The starting design was an 86-residue minibinder set against a VCBS repeat-containing protein from an unclassified Desulfotomaculum. All structures and binding effects described here were predicted by computer, not measured at the bench.

Target sequence: MTGGKKYVLFCALFFLFGLTSGYQTKSSLQDNAGTVIQAENVPAAEYFLKTFPDKKIITLSGSDLNNDGKKDLVVIYKENSKKNRMLVVLNLPGKYQCTNSFPAPVSNQLITFRDIDRKPPVEFVVQGMKDAKVGYAVYRVEGALLEDLFGRGMNYCC

Starting design: MLEVKNREDLERKAEELAKDPNVDERQIIMIRLAFFILDEEPDARLYFGEDKDGLYVDVETPDSIKRYRLEFDEEFPGIVLKEELR

This is the structural model for those sequences.
Amino acid sequence: MTGGKKYVLFCALFFLFGLTSGYQTKSSLQDNAGTVIQAENVPAAEYFLKTFPDKKIITLSGSDLNNDGKKDLVVIYKENSKKNRMLVVLNLPGKYQCTNSFPAPVSNQLITFRDIDRKPPVEFVVQGMKDAKVGYAVYRVEGALLEDLFGRGMNYCC
Amino acid sequence: MLEVKNREDLERKAEELAKDPNVDERQIIMIRLAFFILDEEPDARLYFGEDKDGLYVDVETPDSIKRYRLEFDEEFPGIVLKEELR
């Protein structure tokens, strides 16, 4: 059913996107990455921009990250001219909430979702580049916090 | 220290690791990295090892065998793979 998927995407996204385009988020959502934001991710992205009005979203991807049946949003954003960071906007009953943040790649960013260790919630991977280096980081949401699953016990302790 | 023959072998090893409460954290890291590497090189065979210079992974494809060093960078999230030059 090759034609059906195109039509569903067209109708839903354009109509919903148009209804929300009265906000500043439209221009911010197209910053740097040039990415069209899926309509389902717009409310969480707007919450991020409301919470951090001076930050620019570089890329984002939505998935259920705390196993509550609602999509949460991974956000990679520009911290300054040389550094990006990443956090999750959690879609909780009746509110949104941001997690702690981590350093993020500055280019070639890719966010993927995996269930490698068979433990809920699902893991997600942030990969990309900084200064010609390619890196991979793996996270899981625990409550309202992000946990670094690569055991960056190099921050380092012990 | 860890050999991954193909995707099926990796999935089996990951399942065993998920059931082991006392698994070595380096094994967890290697398994996760293997999934990412095989996503980019589906036909690769992987060998993770350690020598005097640290941890590495050999990525064997039909065309080549390349060694990458596993590095941690305080300013980069996660683990960085750096190709070892000849």
């Amino acid at each position: 059913m090759t034609g059906g998927k195109k039509y569903v995407l067209f109708c839903a996204l354009f109509f919903l996107f148009g209804l929300t385009s009265g906000y500043q988020t439209k221009s911010s959502l197209q910053d740097n990455a040039g990415t069209v934001i899926q309509a389902e991710n717009v409310p969480a992205a707007e919450y991020f921009l409301k919470t951090f009005p001076d930050k620019k979203i570089i890329t984002l991807s939505g998935s259920d990250l705390n196993n509550d049946g609602k999509k949460d949003l991974v956000v990679i954003y520009k911290e300054n001219s040389k550094k990006n960071r990443m956090l999750v906007v959690l879609n909780l009953p009746g509110k949104y909430q941001c997690t702690n943040s981590f350093p993020a790649p500055v280019s070639n960013q890719l966010i993927t979702f995996r269930d490698i260790d068979r433990k809920p919630p699902v893991e997600f991977v942030v990969q990309g580049m900084k200064d010609a280096k390619v890196g991979y980081a793996v996270y899981r949401v625990e409550g309202a916090l992000l946990e670094d699953l690569f055991g960056r016990g190099m921050n380092y302790c012990c | 220290m860890l050999e991954v023959k193909n995707r099926e072998d990796l999935e089996r090893k990951a399942e065993e690791l998920a059931k082991d409460p006392n698994v070595d954290e380096r094994q967890i890291i290697m398994i996760r990295l293997a999934f990412f590497i095989l996503d980019e090189e589906p036909d690769a065979r992987l060998y993770f090892g350690e020598d005097k210079d640290g941890l590495y992974v050999d990525v064997e494809t039909p065309d080549s065998i390349k060694r990458y060093r596993l590095e941690f960078d305080e300013e980069f999230p996660g683990i960085v793979l750096k190709e070892e030059l000849r």

The binder's second helix laid I29, L33, F35 and F36 across a hydrophobic patch formed by the target's I116, V125, Y136, V138 and F150. From the same helix, R32 made salt bridges with target D117 and E123, and D39 with target R114. The binder's fifth strand ran along a target strand, with backbone hydrogen bonds from I79 to target Y136 and from L81 to target V134. In the loop before it, binder F76 rested against target P105, M129, K130 and G135.

The first candidate, A14->I + E15->D + I29->V + V80->L, was a keeper, predicted to bind the target better. On the first helix, I14 leaned on target I116 and R118, where alanine had only grazed I116, and D15 kept the salt bridge to R118. V29 added target G153 and M154 to its position's contact with F150, while L80 stayed against target K133. Broader packing may explain the gain, though no single substitution can be credited. This became the working design.

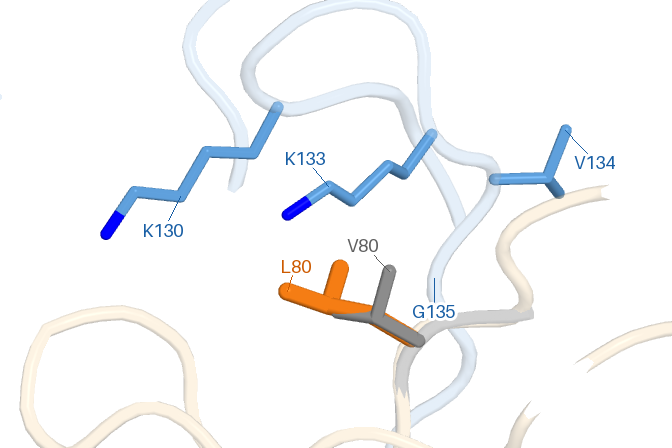
Binder V80->L beside target K130, K133, V134 and G135, with the old side chain in gray, the new one in orange and target residues in blue. These views use one predicted model apiece and draw its polar contacts as dashes; a bond that most other predictions lack is treated as absent in the text.

Given F72->W, predicted binding stayed about level. On the fourth strand, phenylalanine had touched target M154 and C158, whereas tryptophan found no lasting partner, suggesting that those contacts contributed little. F72 stayed.

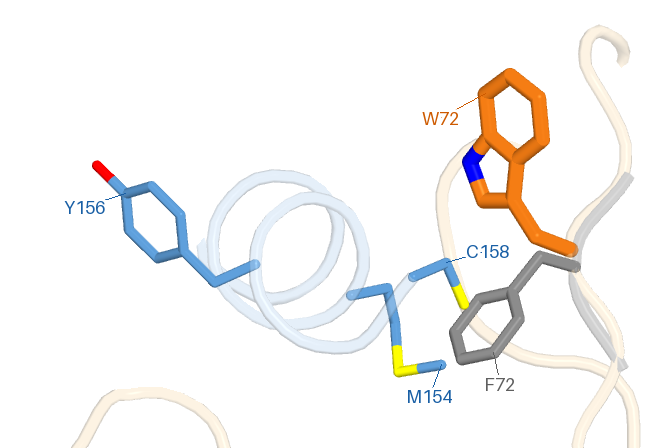
Binder F72->W with target M154, Y156 and C158.

With F36->A, the binder was predicted to grip the target better. The phenylalanine had spanned target I116, V125, Y136, V138 and F150, while alanine met only Y136. Lost contacts do not explain a gain, but the ring may have been too bulky for the helix to settle comfortably. A36 was carried forward.

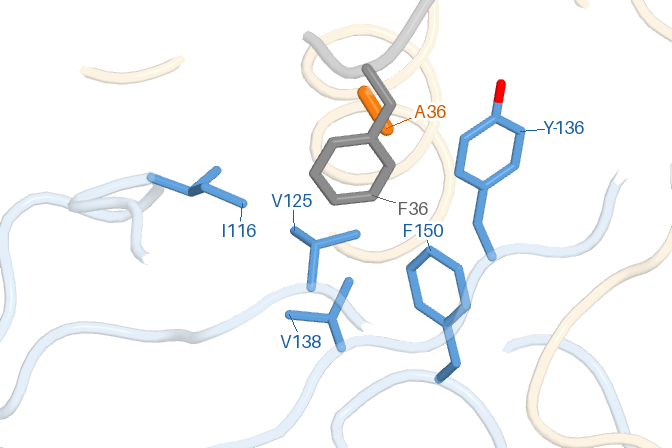
Binder F36->A facing target I116, V125, Y136, V138 and F150.

The E75->D candidate, modelled with the target, was seemingly a stronger binder. This loop residue, by now paired with target K83, kept that salt bridge and also packed against the lysine. The shorter acid perhaps made a snugger pair, and it joined the working design.

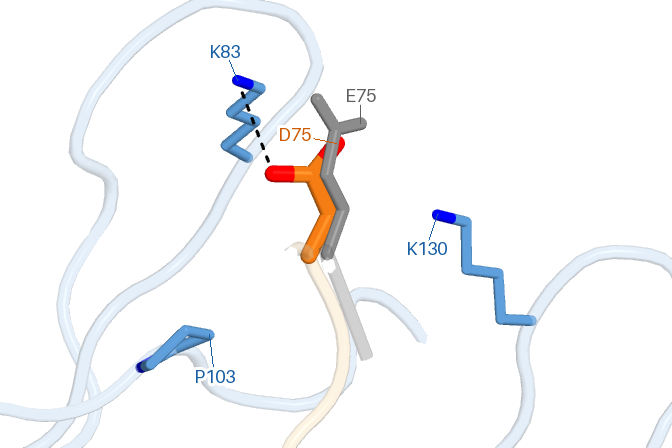
Binder E75->D near target K83, P103 and K130.

The binder bearing E25->D + V29->L + E40->D performed like the working design in the predictions. Along the second helix, D25 picked up target Y156, L29 lost target G153, and D40 preserved the hydrogen bonds to target Q127 and Y136. These small changes may have been neutral or offset one another, and none was kept.

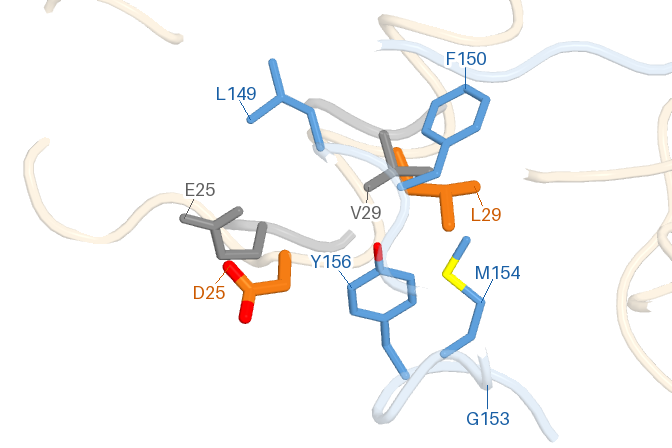
Binder V29->L and E25->D with target F150, G153, M154 and Y156.

The D73->L mutant was expected to bind far less avidly than the working design. On the fourth strand, aspartate had formed a salt bridge with target K130. Leucine still touched the lysine but could not answer its charge, so the ion pair was probably what mattered. D73 stayed.

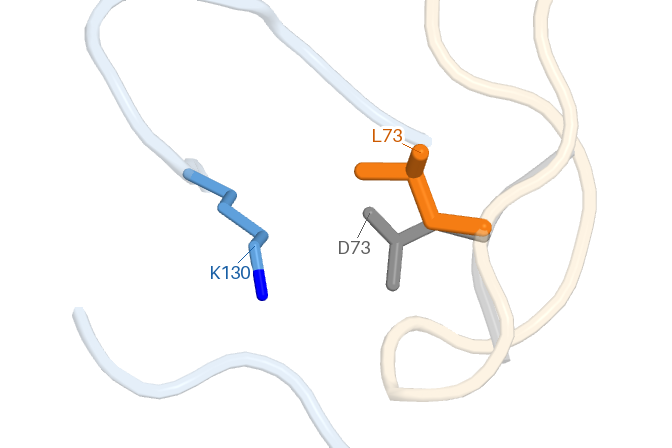
Binder D73->L next to target K130.

The A18->K + R32->I + D39->W + F72->S candidate was one to drop, predicted to bind far worse. I32 retained target V138 and F150 but lost the salt bridges to D117 and E123, and W39 traded the bridge to target R114 for packing. K18 gained a hydrogen bond to the backbone of target D117, S72 scarcely reached target M154, and the binder shifted position. The lost charge pairs are a plausible cause, though the substitutions were not tested separately.

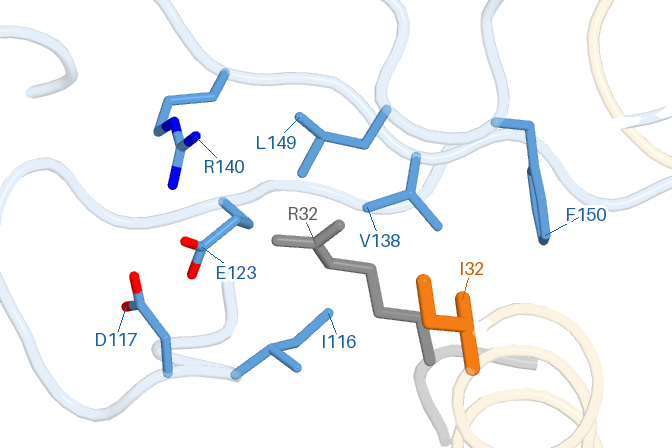
Binder R32->I among target I116, D117, E123, V138 and F150.

Computed binding held roughly steady after V29->M. Valine had met target F150, G153 and M154, while methionine met only F150. Every side chain tried at this helix position reached that ring, which may be the contact that counts. V29 remained.

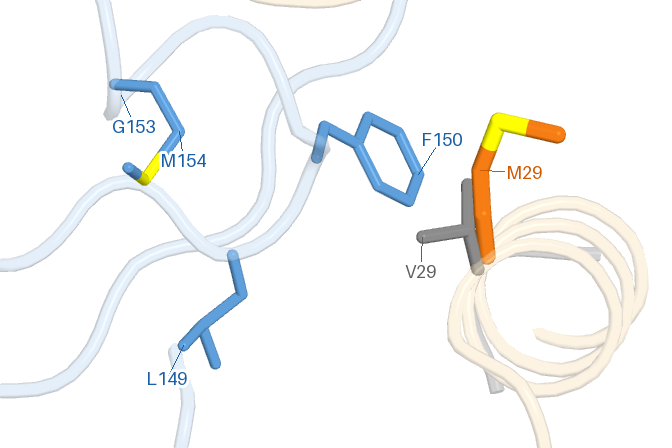
Binder V29->M with target L149, F150, G153 and M154.

With A36->F + D73->M + F76->I, the modelled grip was far worse. F36 regained much of the hydrophobic patch, but M73 lost target K130, and I76 only brushed target P103 and A104 instead of filling the aromatic ring's site. Binder D75 also lost its bridge to target K83. Any of the three could have contributed, and all were discarded.

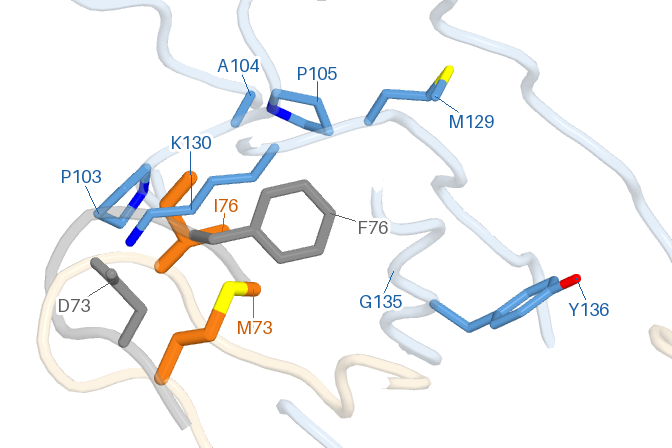
Binder F76->I and D73->M near target P103, A104, P105, K130 and G135.

The A36->G candidate appeared, in the model, to be a much weaker binder and was set aside. Glycine hardly reached target Y136, and binder R32 lost its bridge to target D117. Since alanine beat both phenylalanine and glycine, the site seems to suit a small side chain that still packs. Glycine may also have loosened the helix.

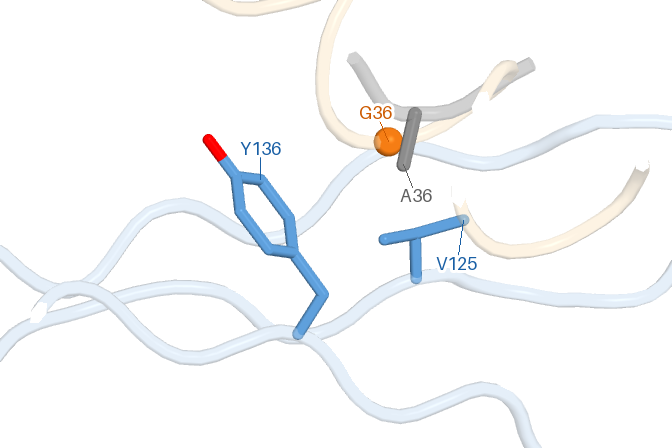
Binder A36->G opposite target V125 and Y136.

The binder carrying L80->K fell far short of the working design in predicted binding. Leucine had lain against target K133. Lysine added a hydrogen bond to the backbone of target K130 but put a positive charge close to K133, and repulsion likely outweighed the new bond. L80 stayed.

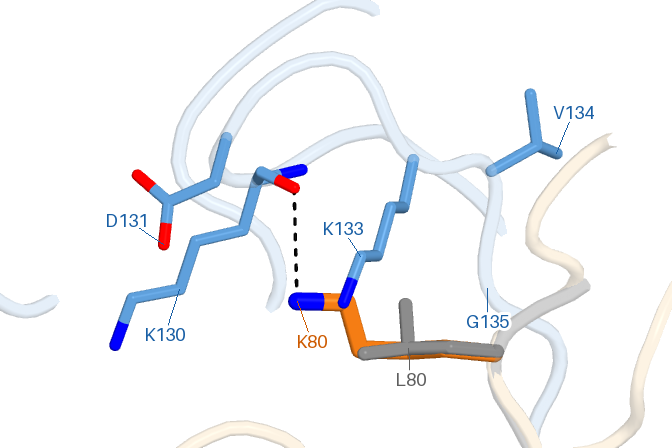
Binder L80->K beside target K130, D131, K133 and G135.

The E40->N + G49->D + P77->G mutant was expected to bind far more avidly than the working design. At the start of the fifth strand, proline had rested on target P103, A104, P105 and A137, whereas glycine made a backbone hydrogen bond to target Y139. N40 kept the hydrogen bonds to target Q127 and Y136, and D49, on the second strand, made no consistent contact. Freeing the backbone from proline's ring is an appealing explanation, but it was not isolated. All three were carried forward.

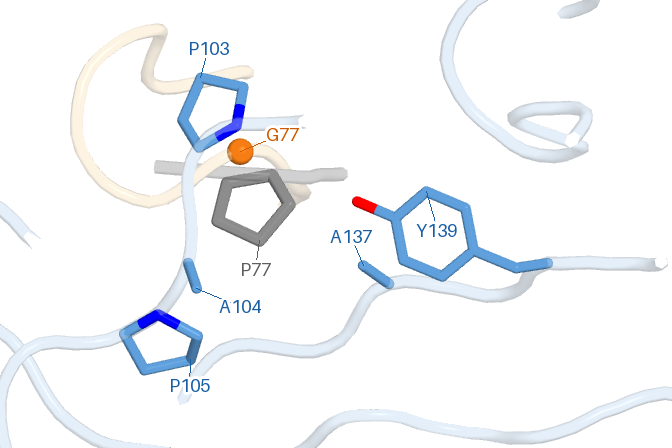
Binder P77->G with target P103, A104, P105, A137 and Y139.

The F76->D candidate was discarded, with far worse predicted binding. The ring had nestled among target P105, G128, M129, K130, G135 and Y136. Aspartate touched target P103 and formed a salt bridge with K130, while binder G77 lost its bond to target Y139 and binder D75 its bridge to target K83. A new ion pair apparently could not replace an aromatic anchor for the loop.

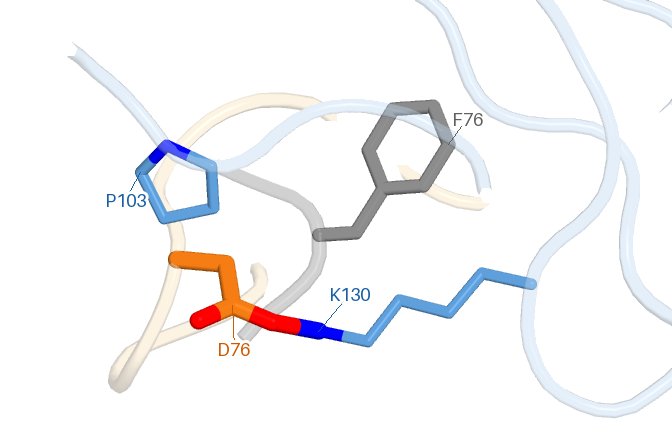
Binder F76->D near target P103 and K130, with the old binder laid onto the new pose.

Given E60->S, predicted binding was essentially unchanged. Neither side chain at this third-strand position engaged the target steadily, which fits the result. E60 was retained.

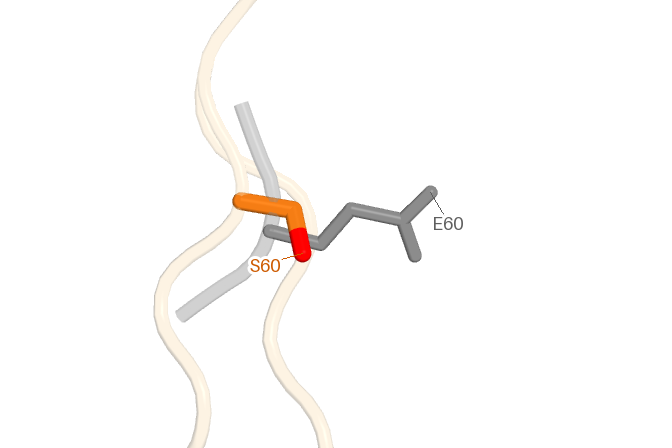
Binder E60->S, with no target residue close enough to draw.

With M30->N, the computed grip was about the same. Although it sat on the second helix, neither methionine nor asparagine held a contact with the target, so there was probably little to gain or lose. M30 stayed.

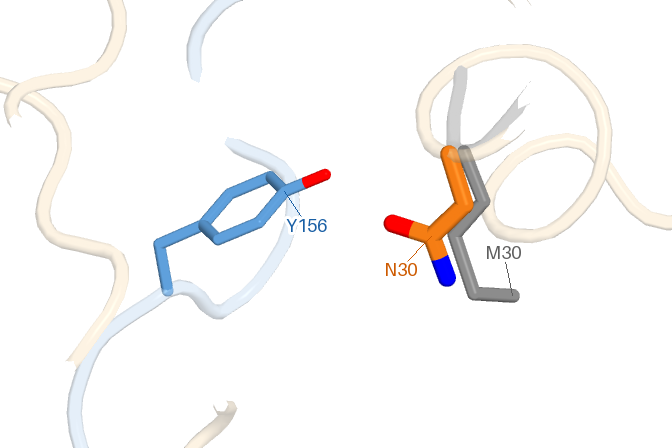
Binder M30->N with target Y156.

The D15->E + F35->M + I79->M candidate was, as modelled, a much weaker binder and was rejected. Beforehand, D15 had paired with target R118, F35 had leaned on target R114 and I116, and I79 had touched target F150 and M154 while bonding to the backbone of Y136. The altered binder could not be placed reliably, so no new contacts were available to explain the loss.

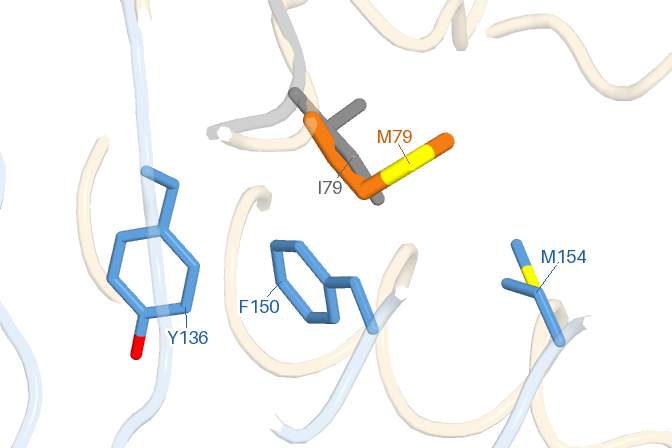
Binder I79->M with target Y136, F150 and M154.

The binder bearing F72->Y roughly matched the working design in predicted binding. Phenylalanine by now touched only target G151. Tyrosine added a hydrogen bond to target D148 and packing against D148, F150 and M154, yet the extra contacts brought no evident benefit, and it was not adopted.

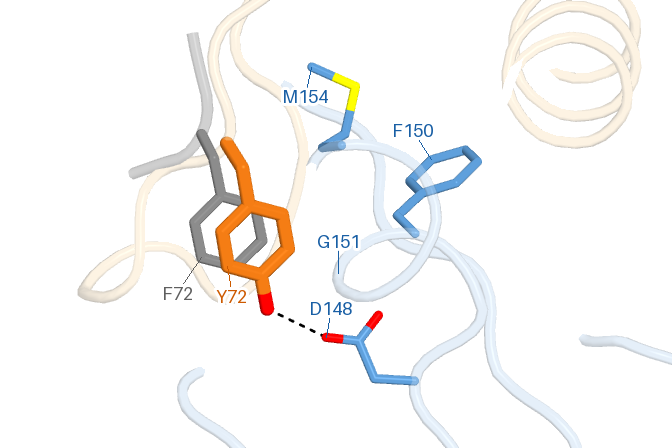
Binder F72->Y among target D148, F150, G151 and M154.

The best design overall combined A14->I + E15->D + I29->V + F36->A + E40->N + G49->D + E75->D + P77->G + V80->L, and was predicted to bind far better than the start, with a confidently modelled interface.

Final design: MLEVKNREDLERKIDELAKDPNVDERQIVMIRLAFAILDNEPDARLYFDEDKDGLYVDVETPDSIKRYRLEFDEDFGGILLKEELR

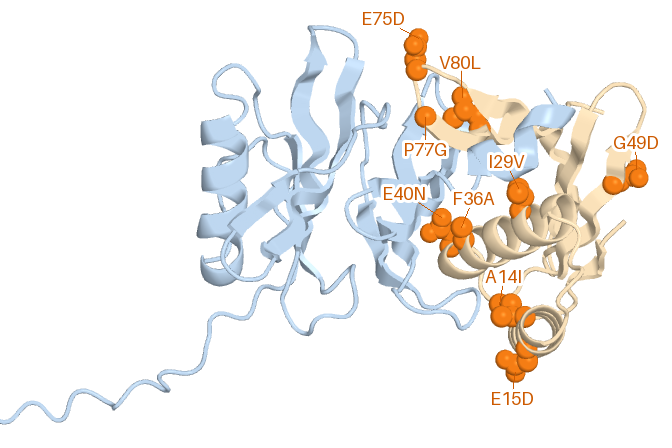
The final complex, with the target in pale blue, the binder in pale orange and side chains that differ from the start as orange spheres.

For this target, the predictions favored a helix over the hydrophobic patch and a strand paired with the target's V134 and Y136. On the binder's helix, that meant a hydrophobic residue at 29 against target F150, alanine at 36 against target Y136, and a hydrogen-bonding side chain at 40. Around the strand, they favored phenylalanine at 76, with glycine at 77, isoleucine at 79 and leucine at 80, although the support for G77 and I79 came only from combined substitutions.

The predictions also favored complementary charges around this core: aspartates at binder 73 and 75 for target K130 and K83 and, less directly tested, arginine at 32 for target D117 and E123 and acids at 15 and 39 for target R118 and R114. Binder positions 30 and 60 tolerated the changes tried, and 72 accepted other aromatics. The things to avoid were a bulky ring or glycine at 36, a positive charge at 80, and giving up either the acid at 73 or the ring at 76.